# Side-chain changes at the interface of a minibinder and a lipocalin-like protein

The starting design was an 89-residue helical minibinder set against the largely hydrophobic strands and loops of a lipocalin-like domain-containing protein from Bacteroidota.

Target sequence: MKKIVLTLLAAATMIGCAKWENKSTEFKVTGLWTGVNQQINIQALPFLDSTILTSTTDVTANFMENGGLTIDSAGSQIDSLGWAIMNDTILSLKGIDIGLDILGGAVPSNINFVIKTLEQDAFTFRYDTTLTQSVPGIPIPIAFDLTQIQRWVK

Starting binder sequence: DEFLDAIYAFLKKLDKNTPPSSEQFKELKKQLEEAFDKLEKLIKKADEGELSEELFMEIMKAIYRVLGLIILISFLGLFFFFSSDSFSQ

Modelled complex:
Amino acid sequence: MKKIVLTLLAAATMIGCAKWENKSTEFKVTGLWTGVNQQINIQALPFLDSTILTSTTDVTANFMENGGLTIDSAGSQIDSLGWAIMNDTILSLKGIDIGLDILGGAVPSNINFVIKTLEQDAFTFRYDTTLTQSVPGIPIPIAFDLTQIQRWVK
Amino acid sequence: DEFLDAIYAFLKKLDKNTPPSSEQFKELKKQLEEAFDKLEKLIKKADEGELSEELFMEIMKAIYRVLGLIILISFLGLFFFFSSDSFSQ
Repeated sequence: MKKIVLTLLAAATMIGCAKWENKSTEFKVTGLWTGVNQQINIQALPFLDSTILTSTTDVTANFMENGGLTIDSAGSQIDSLGWAIMNDTILSLKGIDIGLDILGGAVPSNINFVIKTLEQDAFTFRYDTTLTQSVPGIPIPIAFDLTQIQRWVK
Repeated sequence: DEFLDAIYAFLKKLDKNTPPSSEQFKELKKQLEEAFDKLEKLIKKADEGELSEELFMEIMKAIYRVLGLIILISFLGLFFFFSSDSFSQ
């Protein structure tokens, strides 16, 4: 009896501990996340090196099973996007309008973030890119290195 | 000319989409307006006189600052401030 109870307890512990970890990345991302902060660094040395950290605790993101993503601020929906997971490591956000099209360049409507942390209560992802812009009178496009890190909790 | 007009359009877009926002957003908007004013003055100075190496470098610094602030503000507002629906209202 005690040997059987210890065996069942060990099996139940292993099943409980591994159950969430064995879920797909899509399953793990699905649900309602509350913002913590976002951090943005933009660099074009020697002209520019700037970092900003912004609190996002008033923002929630609902990653729906159908691939929809709704963003609420202060209880009111402010955006509706698409999301997908690629290669279990990339969070692709779709339908984004970041306002950079006014610089005369083609701005992709998808932004692909690298997932850095994905736990039951913590979700962190990062985007790194180099943005280039042509300016009349300047023969070489100027380049900016950008990093954005977003941190979310449940 | 087209470059300056594009920056002006971005500033108008930013004014139009001015929700209650964090102090950091307001500060960045102010910094962009100041940087753009400086860029305009430098370009006018270059048009009215001889373009020195010093003036050219000041113009380059101003261009980098204006564009960098535009990019920073755009990514700050990725989810929160800029949506295409805001233009139609």

Binder helix 3 supplied most of the interface, running from target Phe47 and Ile138, past Phe144, to Val59 and Ile78. Helix 1 met the target's loops, and helix 2 lay beside its Ile52 and Thr54. All structures and effects described here were computed from predicted interfaces, not measured. Each round changed the parent, meaning the best binder so far.

## Round 1

Phe56Tyr, Ser74Lys, Phe75Thr and Leu76Ile together improved the modelled interface and were carried forward. Lys74 hydrogen-bonded to the target backbone at Ile102 and Gly104, whereas serine had bonded to Ile98. Thr75 exchanged the ring's broad hydrophobic contacts for packing against target Ile40 and Gln148, and binder Ile71 gained target Leu146. Ile76 retained only target Ile40, and position 56 made no lasting contact.

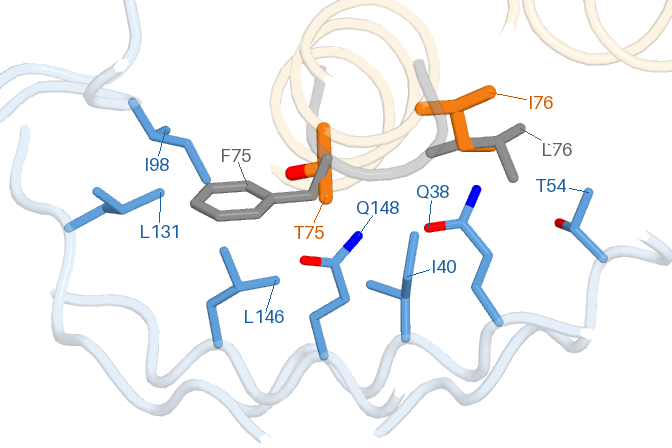
Phe75Thr and Leu76Ile near target Gln38, Ile40 and Gln148, with old side chains gray, new ones orange and target residues blue. Throughout, dashed lines are the polar contacts of just the one model drawn; the text counts only contacts that most of the models share.

## Round 2

Phe3Leu, Ala62Val, Leu78Ile and Phe81Ile were computed to be unfavorable. Phe3 had rested on target Leu103, Val135 and Pro136, but leucine only grazed the first two. Positions 78 and 81 lost target Ile98 and Thr54, respectively, while 62 stayed off the interface. Thinner hydrophobic packing was a plausible cause.

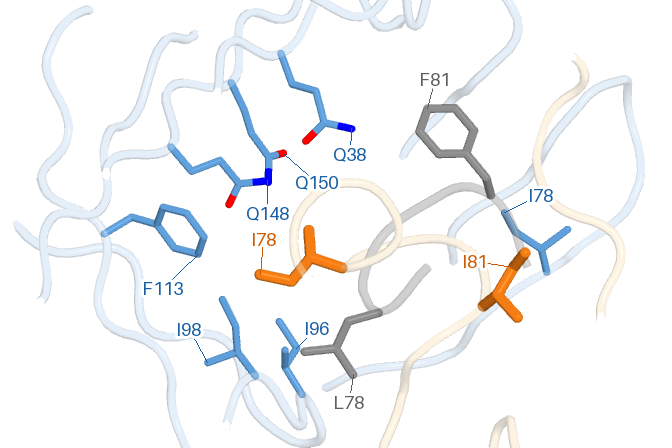
Leu78Ile and Phe81Ile with target Ile78, Ile96 and Ile98.

## Round 3

Phe3Leu, Tyr64Phe, Leu67Glu and Thr75Ala were predicted to diminish binding greatly, and the binder could not be placed reliably. Leu67 had nestled among target Ile102, Leu103, Ile142 and Phe144. Burying a carboxylate there would probably be costly, although the other changes may have contributed.

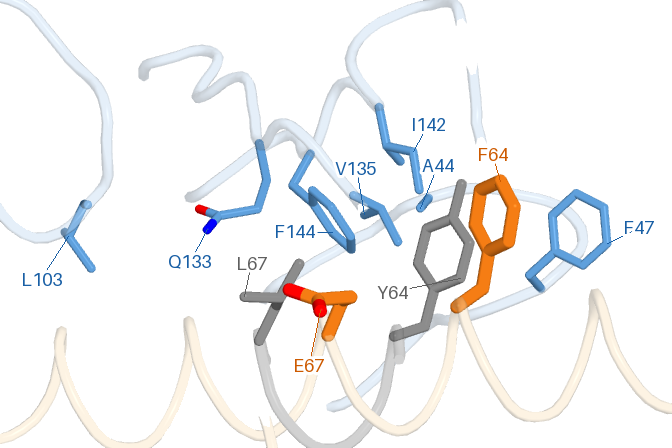
Tyr64Phe and Leu67Glu with target Phe47, Leu103, Ile142 and Phe144.

## Round 4

With only Phe3Leu and Leu78Ile, the modelled interface deteriorated. Leu3 held target Leu103 and Val135 but lost Pro136, and Ile78 traded target Ile98 for Ile111. Aromatic rings stack well on proline, so the loss at position 3 may have mattered.

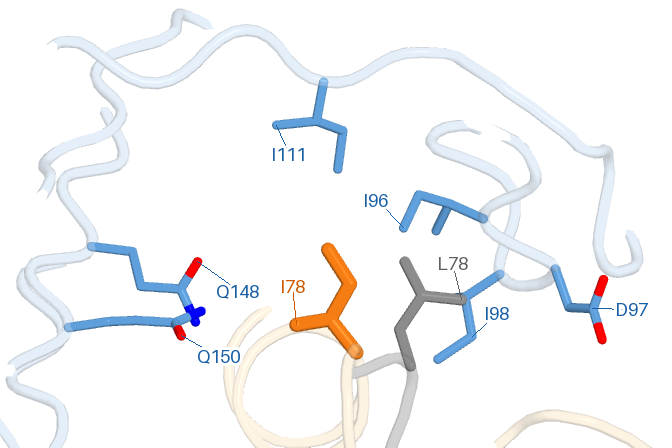
Leu78Ile with target Ile96, Ile98 and Ile111.

## Round 5

Gln24Asn, Ile63Leu, Gly68Arg and Ile71Val were expected to reduce affinity sharply. No dependable complex emerged. Gly68 had lain close to target Ile42, Leu48 and Phe144, a setting that seemed ill suited to a long, charged side chain. Valine would also offer less bulk to the hydrophobic patch around binder Ile71.

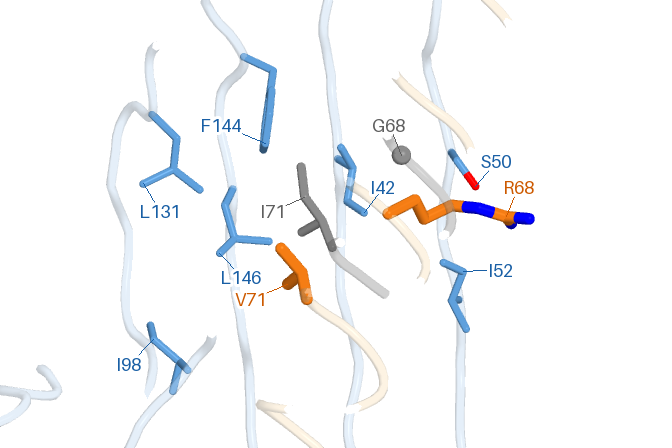
Ile71Val and Gly68Arg with target Ile42, Leu131 and Phe144.

## Round 6

Phe3Leu, Phe79Tyr, Phe81Leu and Ser83His were expected to hurt. Tyr79 left target Phe113 for Ile71 and a hydrogen bond to Gln150, and His83 bonded to the backbone of target Ile78. However, Leu3 kept only target Val135, and Leu81 lost target Thr54. The new polar contacts apparently did not repay the lost packing.

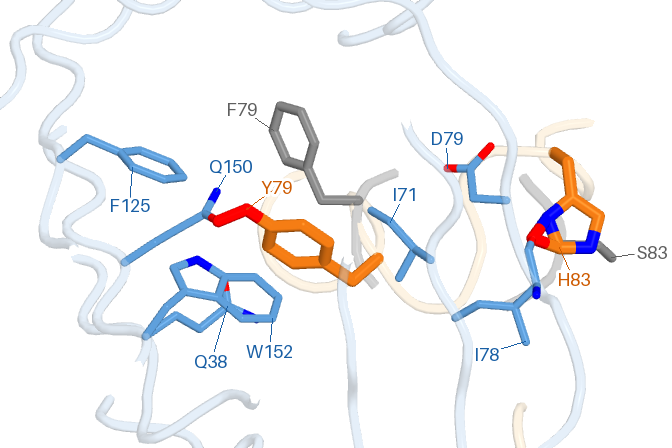
Phe79Tyr and Ser83His with target Ile71, Ile78, Asp79 and Gln150.

## Round 7

Gly68Leu and Phe81Thr were predicted to diminish binding. Leu68 reached target Ile42, but Thr81 lost target Thr54 and the binder shifted, parting its Leu67 from target Gln133 and its Phe3 from target Pro136. Glycine may have allowed helix 3 to sit closer to the strands.

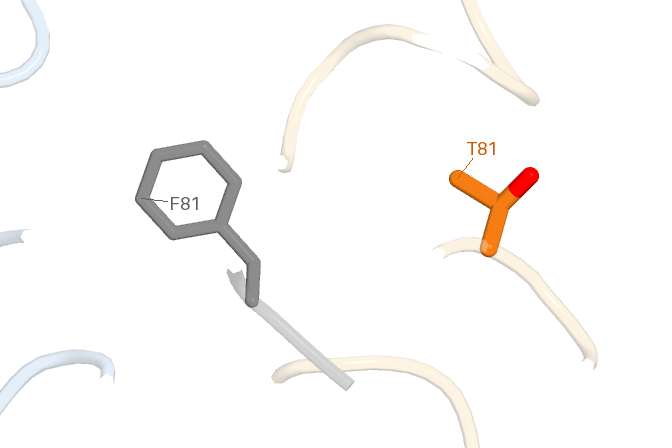
Phe81Thr, with the old binder laid onto the new pose and no target residue near enough to draw.

## Round 8

Phe3Lys, Lys74Ser, Phe81Gly and Ser83Met were computed to be unfavorable. Lys3 lost target Val135, and restoring Ser74 removed the hydrogen bonds to target Ile102 and Gly104, presumably because serine was too short. In the binder's tail, Gly81 only brushed target Ile78 and Met83 found no stable partner.

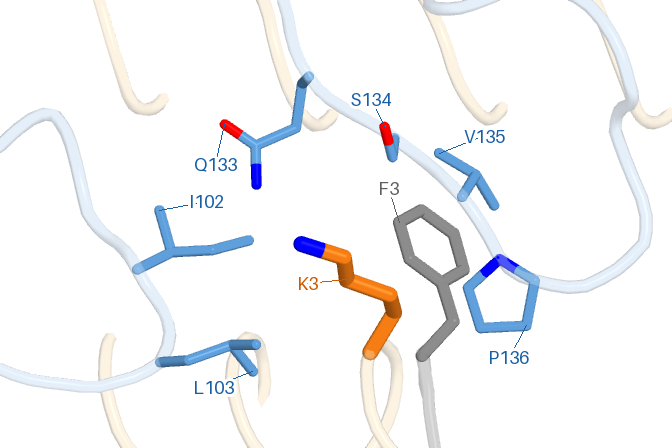
Phe3Lys with target Leu103, Val135 and Pro136.

## Round 9

After Ala6Tyr, Ile7Met, Gln24Met and Phe80Asp, the modelled interface deteriorated severely, leaving the binder's position uncertain. Phe80 had lain against target Gln38, Val59, Gln150 and Trp152, a surface that a small, charged aspartate would probably cover poorly. Tyr6 might also have crowded target Leu103.

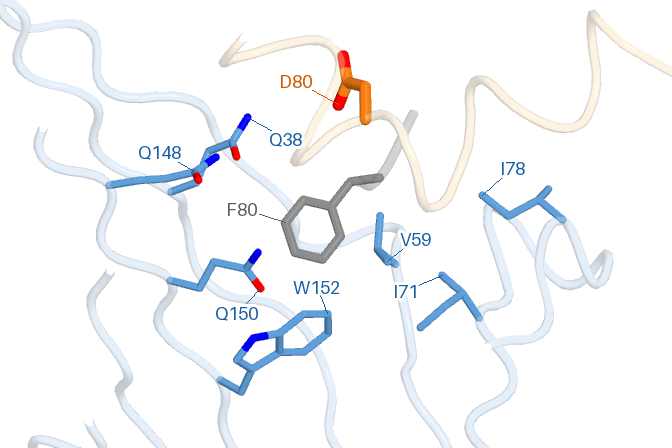
Phe80Asp with target Gln38, Val59, Gln150 and Trp152.

## Round 10

Leu72Met and Leu78Ile were computed to be roughly neutral, so the parent was retained. Met72 kept target Ile40 and Ile42 and added Ser50 and Ile52, while Ile78 met target Ile96 and Ile98 as leucine had. The contacts did not explain why wider packing brought no gain.

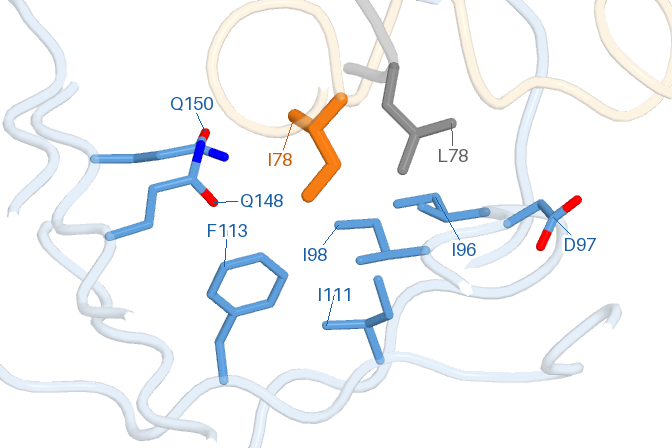
Leu78Ile beside target Ile96, Ile98 and Phe113.

## Round 11

Ile7Pro, Gln24His, Ile63Val and Leu67Gln were expected to hurt badly, and the prediction gave no trustworthy arrangement. Like glutamate earlier, Gln67 would bring a polar group into mostly nonpolar surroundings. Proline could also have distorted helix 1 where Ile7 had touched target Leu103.

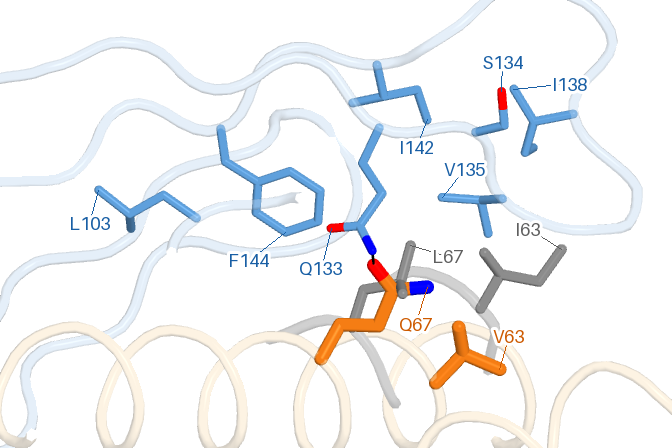
Leu67Gln and Ile63Val with target Leu103, Val135 and Phe144.

## Round 12

Ala6Glu, Ile7Leu, Tyr64Phe and Leu67Ile were expected to reduce affinity. Glu6 and Leu7 both contacted target Leu103, Phe64 kept the tyrosine's partners, and Ile67 lost only target Leu103. These small differences left the cause unclear, though a charge beside that leucine or β-branching at position 67 may have fitted poorly.

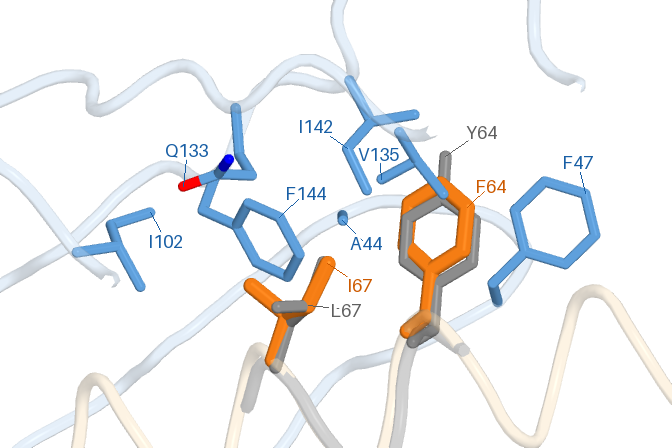
Tyr64Phe and Leu67Ile with target Ala44, Phe47, Ile142 and Phe144.

## Round 13

Glu2Pro and Leu72Met were predicted to boost binding, and this design became the parent. The long, flexible Met72 again extended beyond target Ile40 and Ile42 to Ser50 and Ile52. Pro2 skimmed target Leu103, whereas glutamate had no steady partner. Comparison with round 10 suggested that Pro2 helped, that Leu78Ile had masked a benefit of methionine, or both.

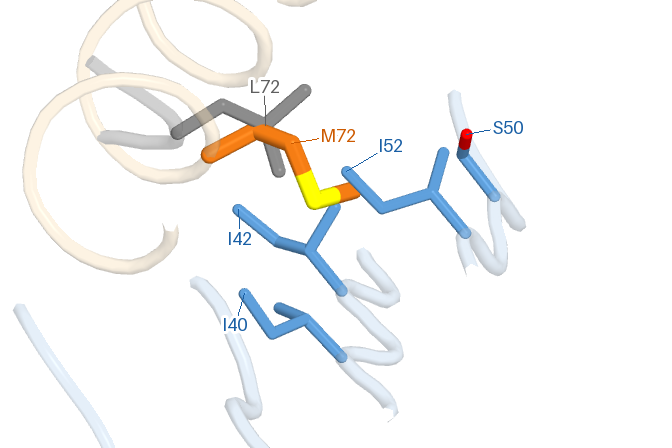
Leu72Met with target Ile40, Ile42, Ser50 and Ile52.

## Round 14

Lys61Gln and Ile71Asp were computed to be strongly unfavorable. Ile71 had filled a patch formed by target Ile42, Leu100, Leu131, Phe144 and Leu146. Aspartate kept only Ile42 and Leu131, and the binder moved. Its new hydrogen bond to target Gln133 probably could not offset burying a charge. Gln61 also had less contact with target Phe47 than lysine had.

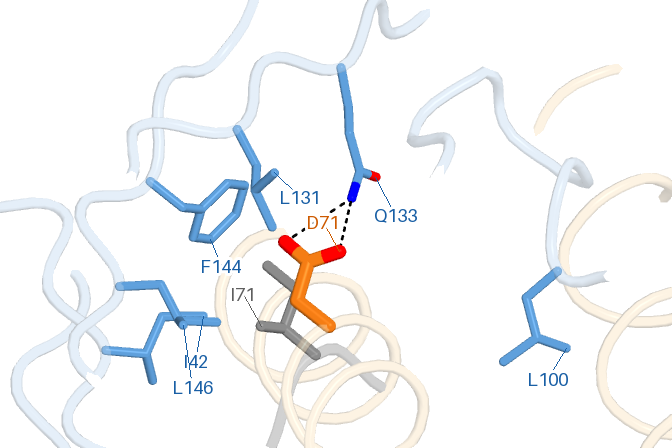
Ile71Asp with target Ile42, Leu131, Gln133 and Phe144.

## Round 15

Pro19Asp, Gln24Glu, Ile43Lys and Ile76Leu were expected to enhance affinity and were kept. The restored Leu76 maintained its backbone hydrogen bond to target Gln38 and its contact with Ile40, while exchanging Ile52 for Thr54. Glu24 rested against target Thr54 but lost glutamine's hydrogen bonds, and positions 19 and 43 stayed off the interface. The contacts offered no clear reason for the gain.

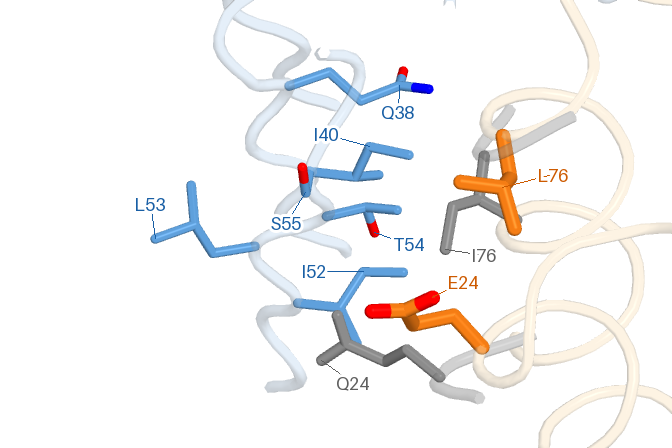
Ile76Leu and Gln24Glu with target Gln38, Ile40, Ile52 and Thr54.

## The final design and the target's preferences

The round 15 design was the best overall, with a modelled interface far better than the starting one. It carried Glu2Pro, Pro19Asp, Gln24Glu, Ile43Lys, Phe56Tyr, Leu72Met, Ser74Lys and Phe75Thr, and its complex was predicted with confidence.

Final binder sequence: DPFLDAIYAFLKKLDKNTDPSSEEFKELKKQLEEAFDKLEKLKKKADEGELSEELYMEIMKAIYRVLGLIIMIKTLGLFFFFSSDSFSQ

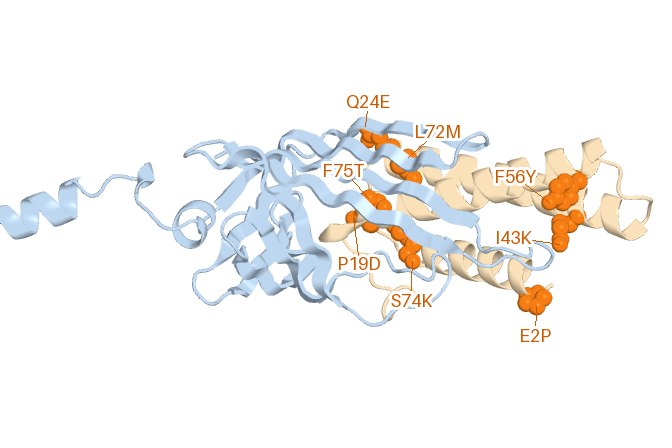
The final complex, with the target pale blue, the binder pale orange and side chains that differ from the start as orange spheres.

No change was tested alone, so preferences at single positions remained inferences. The predictions favored a hydrophobic face on helix 3, with Tyr64, Leu67 and Ile71 around target Phe144 and a flexible Met72 spanning target Ile40, Ile42 and Ile52. Further along, they favored a long hydrogen-bond donor at 74 for the target's loop backbone, a compact Thr75, and nonpolar Leu76, Leu78, Phe79 and Phe80. On helix 1, they favored an aromatic Phe3 against target Val135 and Pro136.

The predictions disfavored every design that replaced binder Phe3 or Phe81, or put bulk at Gly68. The largest predicted losses accompanied polar or charged residues at binder positions 67, 68, 71 and 80, making polarity within this hydrophobic face the main thing to avoid.